# Side-chain preferences of a minibinder against a fungal tautomerase-like protein

The target is a tautomerase cis-CaaD-like domain-containing protein from Aspergillaceae: MKSQRNKPRLLLALYARPKYPESYHYALLITPKITAVQNTKSLRAIKYHVKNTIENIKDRISQPWRFERVVIDDINPEPWLLAGVVIGKVVSQEHVERVFGETPVYQVDDPDKDKALTFDCRSWVVDAVERLQKSDVVSSLLGWETLERRAVEYVEGKKRMGRWNAGQDTSVKLRVPIIDWVTESEITT

The starting design is a 64-residue minibinder: MTEDERHRAEINELLAQYSRLEIDADEAIEKLLEVKKRTKNPKIKDFIKRLVEAYRKGGDPFGK

Folding the sequences together gives this model.
């Protein structure tokens, strides 16, 4: 038996931030193996990230950092999602999810002020990816600096070409751009 | 279920929809203001006012 075929893929996903257009929201996705399928076929994913959106806690407006695991039936209409970058193949989804659950989430009032003041969606993803690298549960995983640079360059390249400009016909072109840096090939444009 | 309990439940559901990316900040504000018009409870009106101010200040879909 050859090595595992059709292993799930780990993606770095970059989302637009409407209130902070100079930066991105970072998330990790697990998807099935991605093929360049024409037309309307959906791509299911599980999203893993942290967010600090407004909550009502004990009748107070709060913005606690929270880990979130979300099943997405189809990433293509996912709001604000700009692009995905395949960064590895998942050897054990159970182990990957355990790593995510163990990756710390810090709050603004935590005693370690360096962590509290610098913690955000990016720092959580960095920590999670570095923990995955140490555990060998994702094959082909490059160092974070390389992964991030390639992801940001991919999105910035698409921006320069007008991918998300007003006036685009979105009825046929709603697929999320995906590049696979393991194979160095674009899967979805 | 009391009218106040219903209005609080509506508010909490709007916060959840926003957090799930089902609505954006402008839509969340619009719907919160509709609840504010319907409630007779001044504490609920004030809470909605503060939520709307918070969304206008920094209501990014992922927070900040």
């Amino acid at each position: 038996m050859k090595s595992q075929r059709n292993k799930p893929r780990l993606l770095l996903a970059l989302y637009a931030r409407p209130k902070y257009p100079e930066s991105y929201h970072y998330a990790l996705l697990i998807t099935p193996k991605i093929t360049a399928v024409q037309n309307t076929k959906s791509l299911r994913a599980i999203k893993y990230h942290v967010k600090n959106t407004i909550e009502n806690i004990k009748d107070r407006i709060s913005q606690p950092w929270r880990f979130e695991r979300v099943v997405i039936d189809d990433i293509n209409p996912e709001p604000w999602l700009l692009a995905g970058v395949v960064i590895g193949k998942v050897v054990s989804q159970e182990h990957v999810e355990r790593v995510f659950g163990e990756t710390p989430v810090y709050q603004v009032d935590d005693p370690d002020k360096d962590k509290a003041l610098t913690f955000d969606c990016r720092s959580w993803v960095v920590d999670a990816v570095e923990r995955l690298q140490k555990s060998d549960v994702v094959s082909s995983l490059l160092g974070w600096e390389t992964l991030e640079r390639r992801a940001v360059e991919y999105v910035e390249g698409k921006k320069r070409m007008g991918r998300w400009n007003a006036g685009q016909d979105t009825s046929v072109k709603l697929r999320v751009p995906i590049i696979d840096w393991v194979t160095e090939s674009e899967i979805t444009t | 279920m009391t009218e106040d309990e219903r209005h609080r439940a509506e508010i909490n559901e709007l916060l959840a929809q926003y957090s799930r990316l089902e609505i954006d900040a402008d839509e969340a504000i619009e719907k919160l203001l509709e609840v504010k018009k319907r409630t007779k409870n001044p504490k609920i009106k004030d809470f909605i006012k503060r939520l709307v101010e918070a969304y206008r200040k920094g209501g990014d879909p992922f927070g900040k």

The target site includes an extended segment from Lys51 to Ile61, where Ile54 and Ile61 offer nonpolar surface near the acidic Glu55 and Asp59. Binder helices 1 and 3 meet this segment, while the binder's C-terminal loop lies against target Tyr15, Arg17, Pro18, His25 and Trp80. All structures and outcomes described here are computed, and none comes from a binding measurement.

## The helices and their neighboring loops

The F47L mutation changes a helix 3 phenylalanine that rests against target Asn56, Asp59 and Ile61. The mutant ranks better than the starting design and becomes the current lead. Leu47 keeps the contacts with Asn56 and Ile61, and binder Arg50 now also reaches Ile61. A smaller nonpolar side chain may fit this surface more comfortably than a rigid ring.

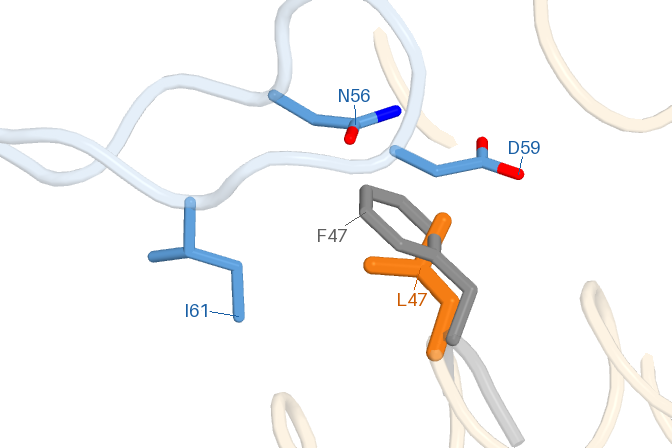
F47L beside target Asn56, Asp59 and Ile61, with the old side chain gray, the new one orange and target residues blue. Throughout, dashed lines are the polar contacts of just the one model drawn; the description keeps to bonds found in a majority of the models.

In the loop after helix 1, L21N replaces a leucine that touches target Pro79. The ranking is essentially unchanged, and the current lead stays. Asn21 still touches the proline, which suggests that this contact does not require a hydrophobic side chain.

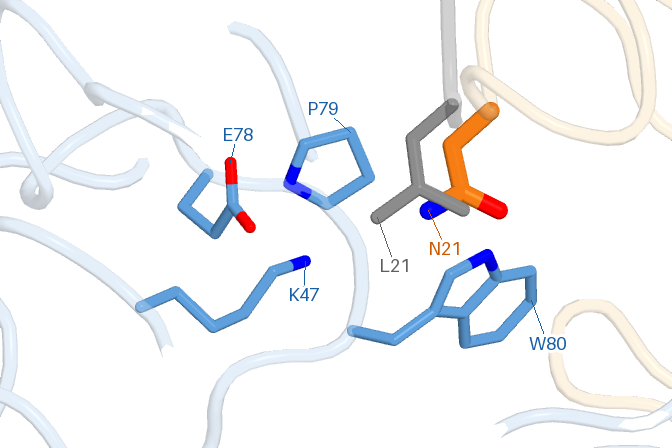
L21N with target Lys47, Glu78, Pro79 and Trp80.

L15R alters a helix 1 leucine lying along target Glu55 and Asn56. This mutation is predicted to destabilize the complex and is not kept. Arg15 forms a salt bridge with Glu55 but leaves Asn56, and hydrogen bonds from binder Asn12 and Ser19 to the target are lost. The new charge pair apparently does not repay the disturbance along the helix.

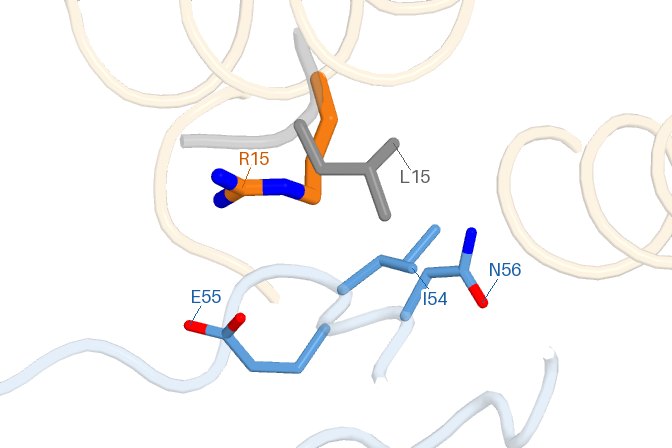
L15R with target Ile54, Glu55 and Asn56.

F62T changes a C-terminal loop residue that contacts target Tyr15, His25 and Trp80 and shares a backbone hydrogen bond with target Asn52. The mutant ranks about level with the current lead, which keeps Phe62. Threonine touches the same aromatic residues, and its backbone bonds to His25 instead of Asn52. In this background, a small polar residue seems able to compensate for the ring.

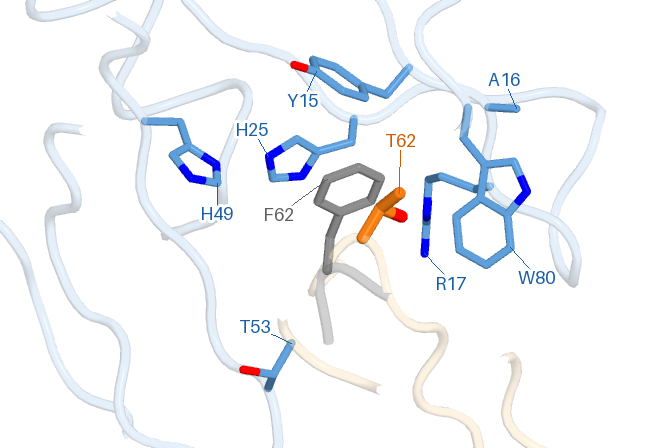
F62T among target Tyr15, His25, His49 and Trp80.

## Helix 3 at target Ile61, and the loop beyond

L47K puts lysine where the binder's leucine meets target Asn56 and Ile61. By the model, the mutant is less likely to bind, and Leu47 stays. No reliable arrangement of the complex emerges. A charge may be poorly suited to covering Ile61, even with target Asp59 nearby.

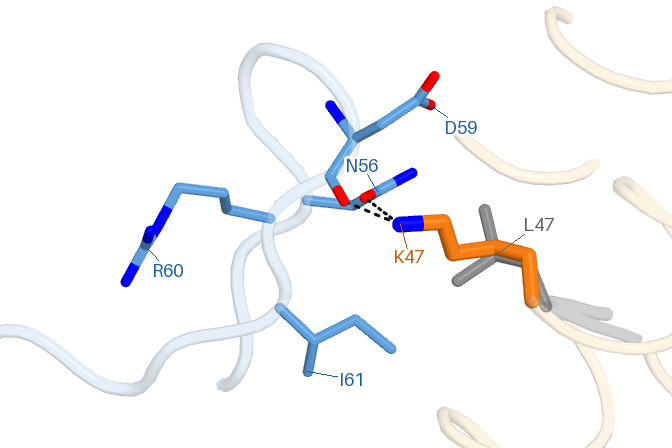
L47K with target Asn56, Asp59, Arg60 and Ile61.

L51Y/F62S changes both binder Leu51, which leans on target Ile61, and binder Phe62, which sits against target Tyr15, His25 and Trp80. The pair ranks far worse than the current lead. The binder cannot be placed with confidence. Added bulk at position 51 or lost surface at 62 could be responsible, but the effects cannot be separated.

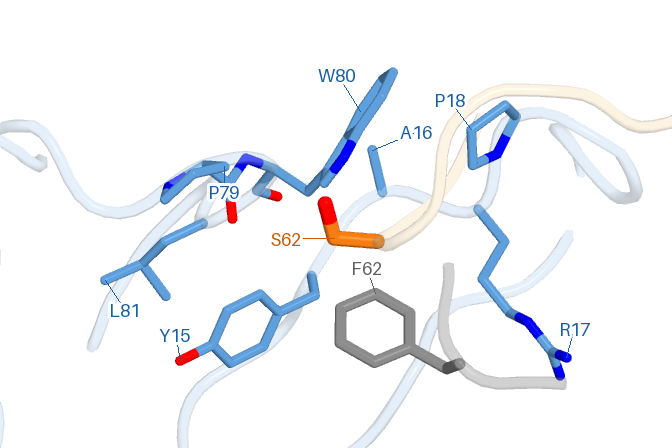
F62S, superimposed on the earlier design's pose, near target Tyr15, Pro18 and Trp80.

L51M/F62V replaces the same residues, at target Ile61 and the aromatic patch, with other nonpolar ones. This mutant is predicted to bind much more weakly and is set aside. Its geometry is uncertain, but hydrophobicity alone appears insufficient at one or both positions.

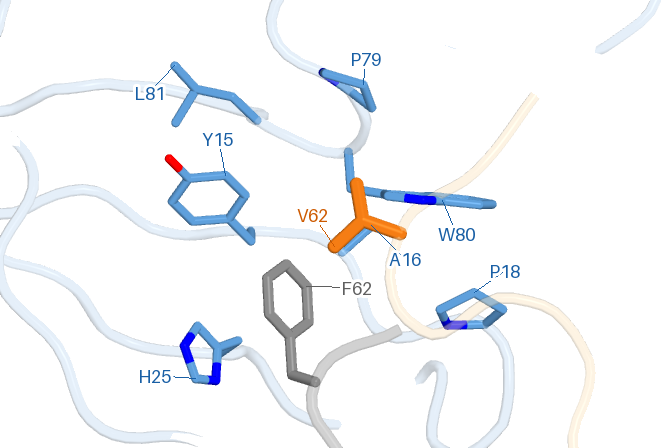
F62V, superimposed on the earlier design's pose, near target Tyr15, His25 and Trp80.

In L47R/P61L, arginine replaces the leucine on target Asn56 and Ile61, and leucine replaces the loop proline on target Pro18 and Trp80. Together they are predicted to destabilize the complex greatly, so neither is kept. There is no dependable structure to inspect. A charge penalty at position 47 would agree with L47K, although losing the proline's rigidity may also matter.

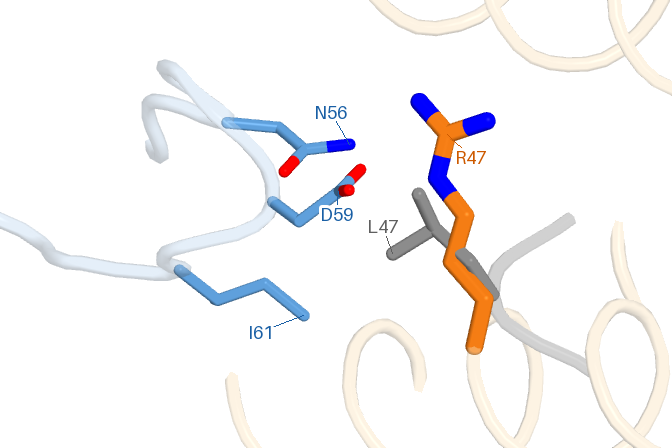
L47R with target Asn56, Asp59 and Ile61.

L51K changes only the binder leucine at position 51, whose partner is target Ile61. The model makes this mutant far less likely to bind, and the leucine is retained. The prediction settles on no clear binding mode, plausibly because lysine is costly to strip of water against a nonpolar partner.

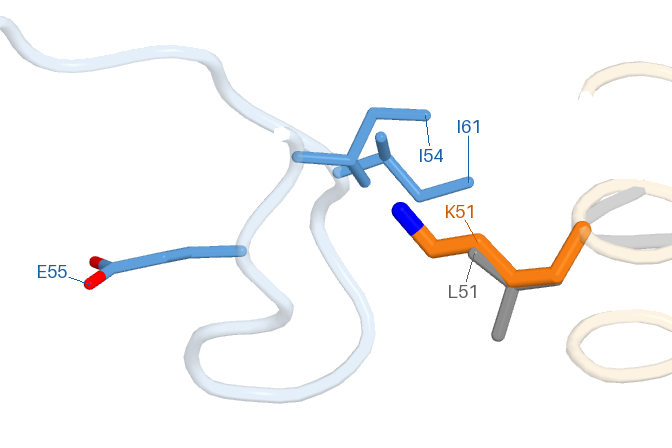
L51K, overlaid on the earlier design's pose, with target Ile54, Glu55 and Ile61.

## Around target Thr53 and Ile54

G58M adds a side chain just after helix 3, where glycine only grazes target Lys19. The mutant is predicted to bind much more tightly and becomes the current lead. Met58 lies against target Ile54, as binder Ala54 now does, and the backbones of binder Arg56 and Met58 hydrogen-bond to Lys19. Elsewhere, binder Tyr18 reaches target Thr53, and binder Phe62 leaves target Trp80. Fuller burial of Ile54 is a likely source of the gain, perhaps helped by a less flexible loop.

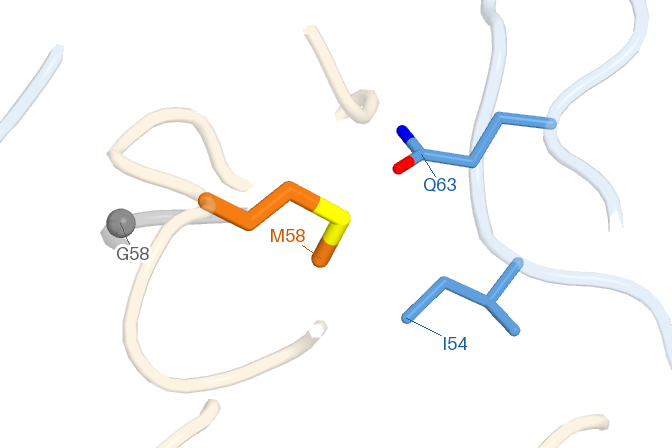
G58M with target Ile54 and Gln63, the old binder overlaid on the new pose.

Y18A/D24T removes the helix 1 tyrosine on target Thr53 and replaces a loop aspartate at the fringe of target Trp80. The pair is predicted to stabilize the complex, and both mutations join the current lead. Ala18 makes no persistent contact and Thr24 remains peripheral, but binder Ser19 settles against Thr53 and binder Leu21 against Trp80. The benefit may therefore be indirect, and it cannot be assigned to either mutation alone.

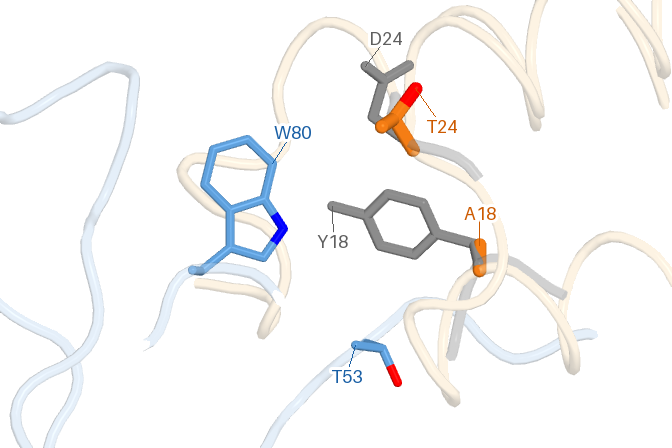
Y18A/D24T with target Thr53 and Trp80.

L15H/A54I alters binder Leu15, on target Glu55 and Asn56, and binder Ala54, on target Ile54. The mutant ranks far worse and is dropped. Its placement is too uncertain to define contacts. Histidine may fit poorly where leucine lay, or the branched isoleucine may crowd the target.

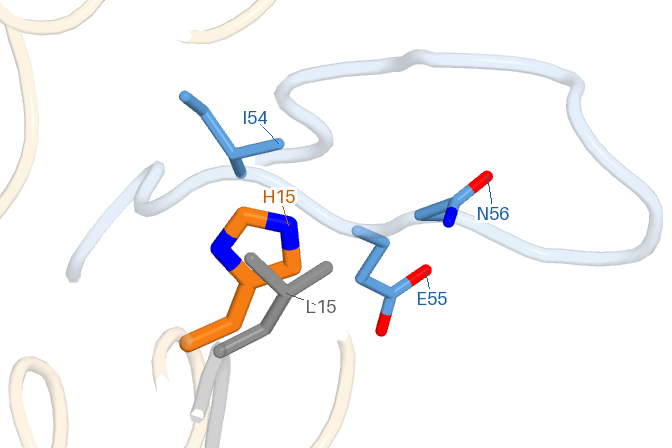
L15H with target Ile54, Glu55 and Asn56.

## The aromatic patch and helix 3

L51K/F62L changes the leucine on target Ile61 together with binder Phe62, which in the current lead touches target Tyr15, His25 and His49. Binding is predicted to be far weaker, and neither mutation is kept. The model finds no convincing orientation. Since L51K alone ranks far worse in an earlier background, the result says little about Leu62.

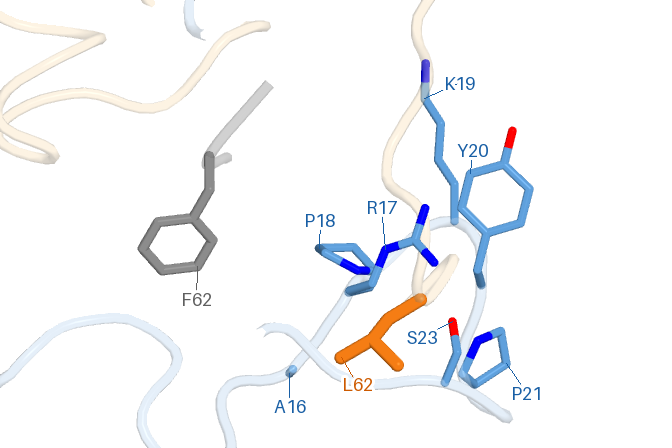
F62L, overlaid on the earlier design's pose, near target Arg17, Pro18, Lys19 and Tyr20.

F62I replaces only the ring on target Tyr15, His25 and His49. Against the current lead, it ranks far worse. Ile62 touches target His25 and Lys51 and bonds through its backbone to target Arg17, but loses Tyr15, His49 and the backbone pairing with target Asn52. Contacts shift elsewhere too, suggesting that the binder sits differently without the ring.

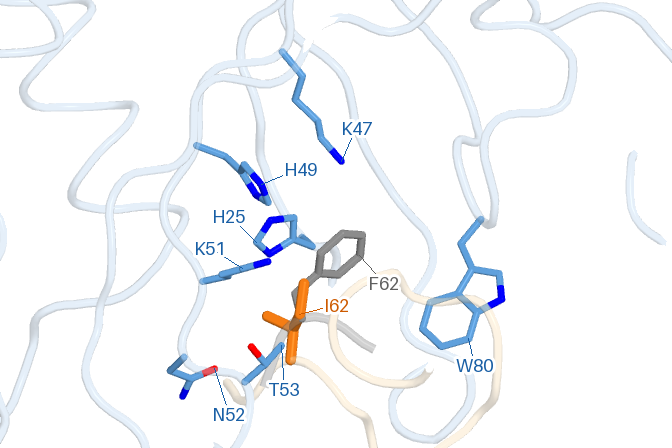
F62I among target His25, His49, Lys51 and Asn52.

F62A trims the same ring on the aromatic patch to a methyl group. By the model, this mutant is much less likely to bind, so Phe62 remains. Ala62 reaches only target His25, and binder Pro61 loses target Pro18 and Trp80. The ring probably helps seat the loop in this lead. The earlier tolerance of threonine may reflect its different hydrogen bonding or the different background.

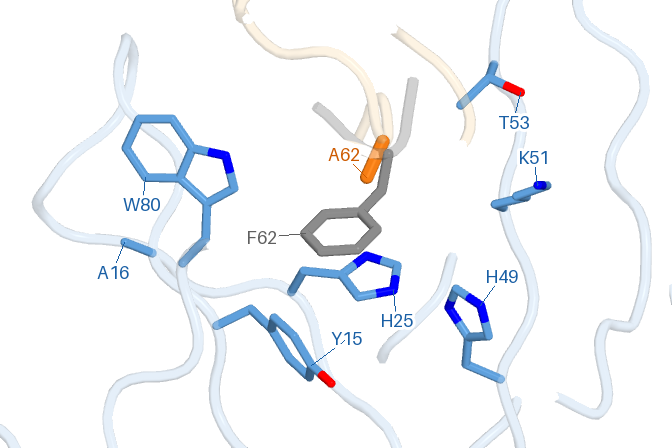
F62A among target Tyr15, His25, His49 and Trp80.

Y55L changes a helix 3 tyrosine resting on target Ile54. Predicted binding is about the same, and the current lead keeps Tyr55. Leucine preserves the contact, so nonpolar surface seems to matter more here than the ring or its hydroxyl.

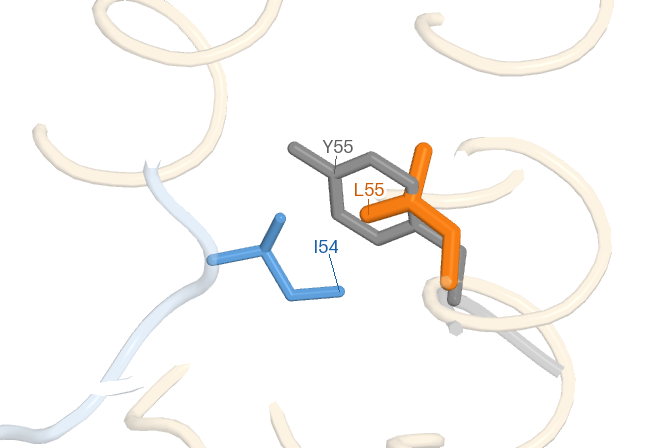
Y55L with target Ile54.

## The interface as a whole

The best design of the series carries Y18A/D24T/F47L/G58M, ranks far better than the start and has a confidently predicted interface: MTEDERHRAEINELLAQASRLEITADEAIEKLLEVKKRTKNPKIKDLIKRLVEAYRKMGDPFGK

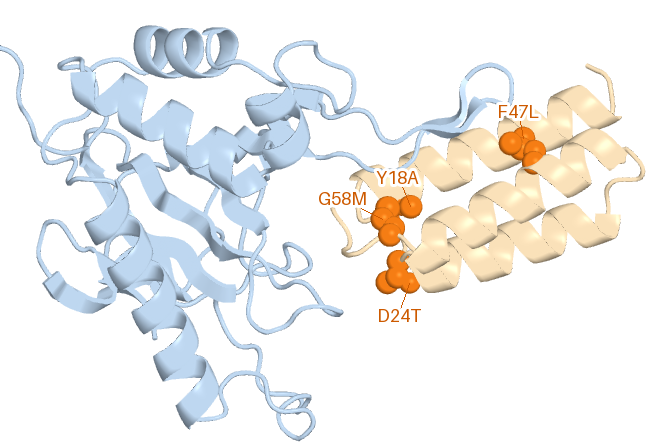
The final complex, with the target pale blue, the binder pale orange and side chains that differ from the start as orange spheres.

The predictions favor nonpolar cover for the target's isoleucines: binder Leu47 and Leu51 on Ile61, and binder Met58 on Ile54, supported by Ala54 and either tyrosine or leucine at 55. On helix 1, they favor Leu15 along target Glu55 and Asn56, flanked by hydrogen bonds from binder Asn12 and Ser19. Binder Ala18 and Thr24 are favored as a pair, while position 21 accepts asparagine in an earlier lead.

At the target's aromatic patch, the predictions favor binder Phe62 beside Pro61, with threonine at 62 tolerated in the one background where it appears. They disfavor isoleucine or alanine at 62 in the final design, and positive charge at binder positions 15, 47 and 51, even where an acidic target residue lies close by.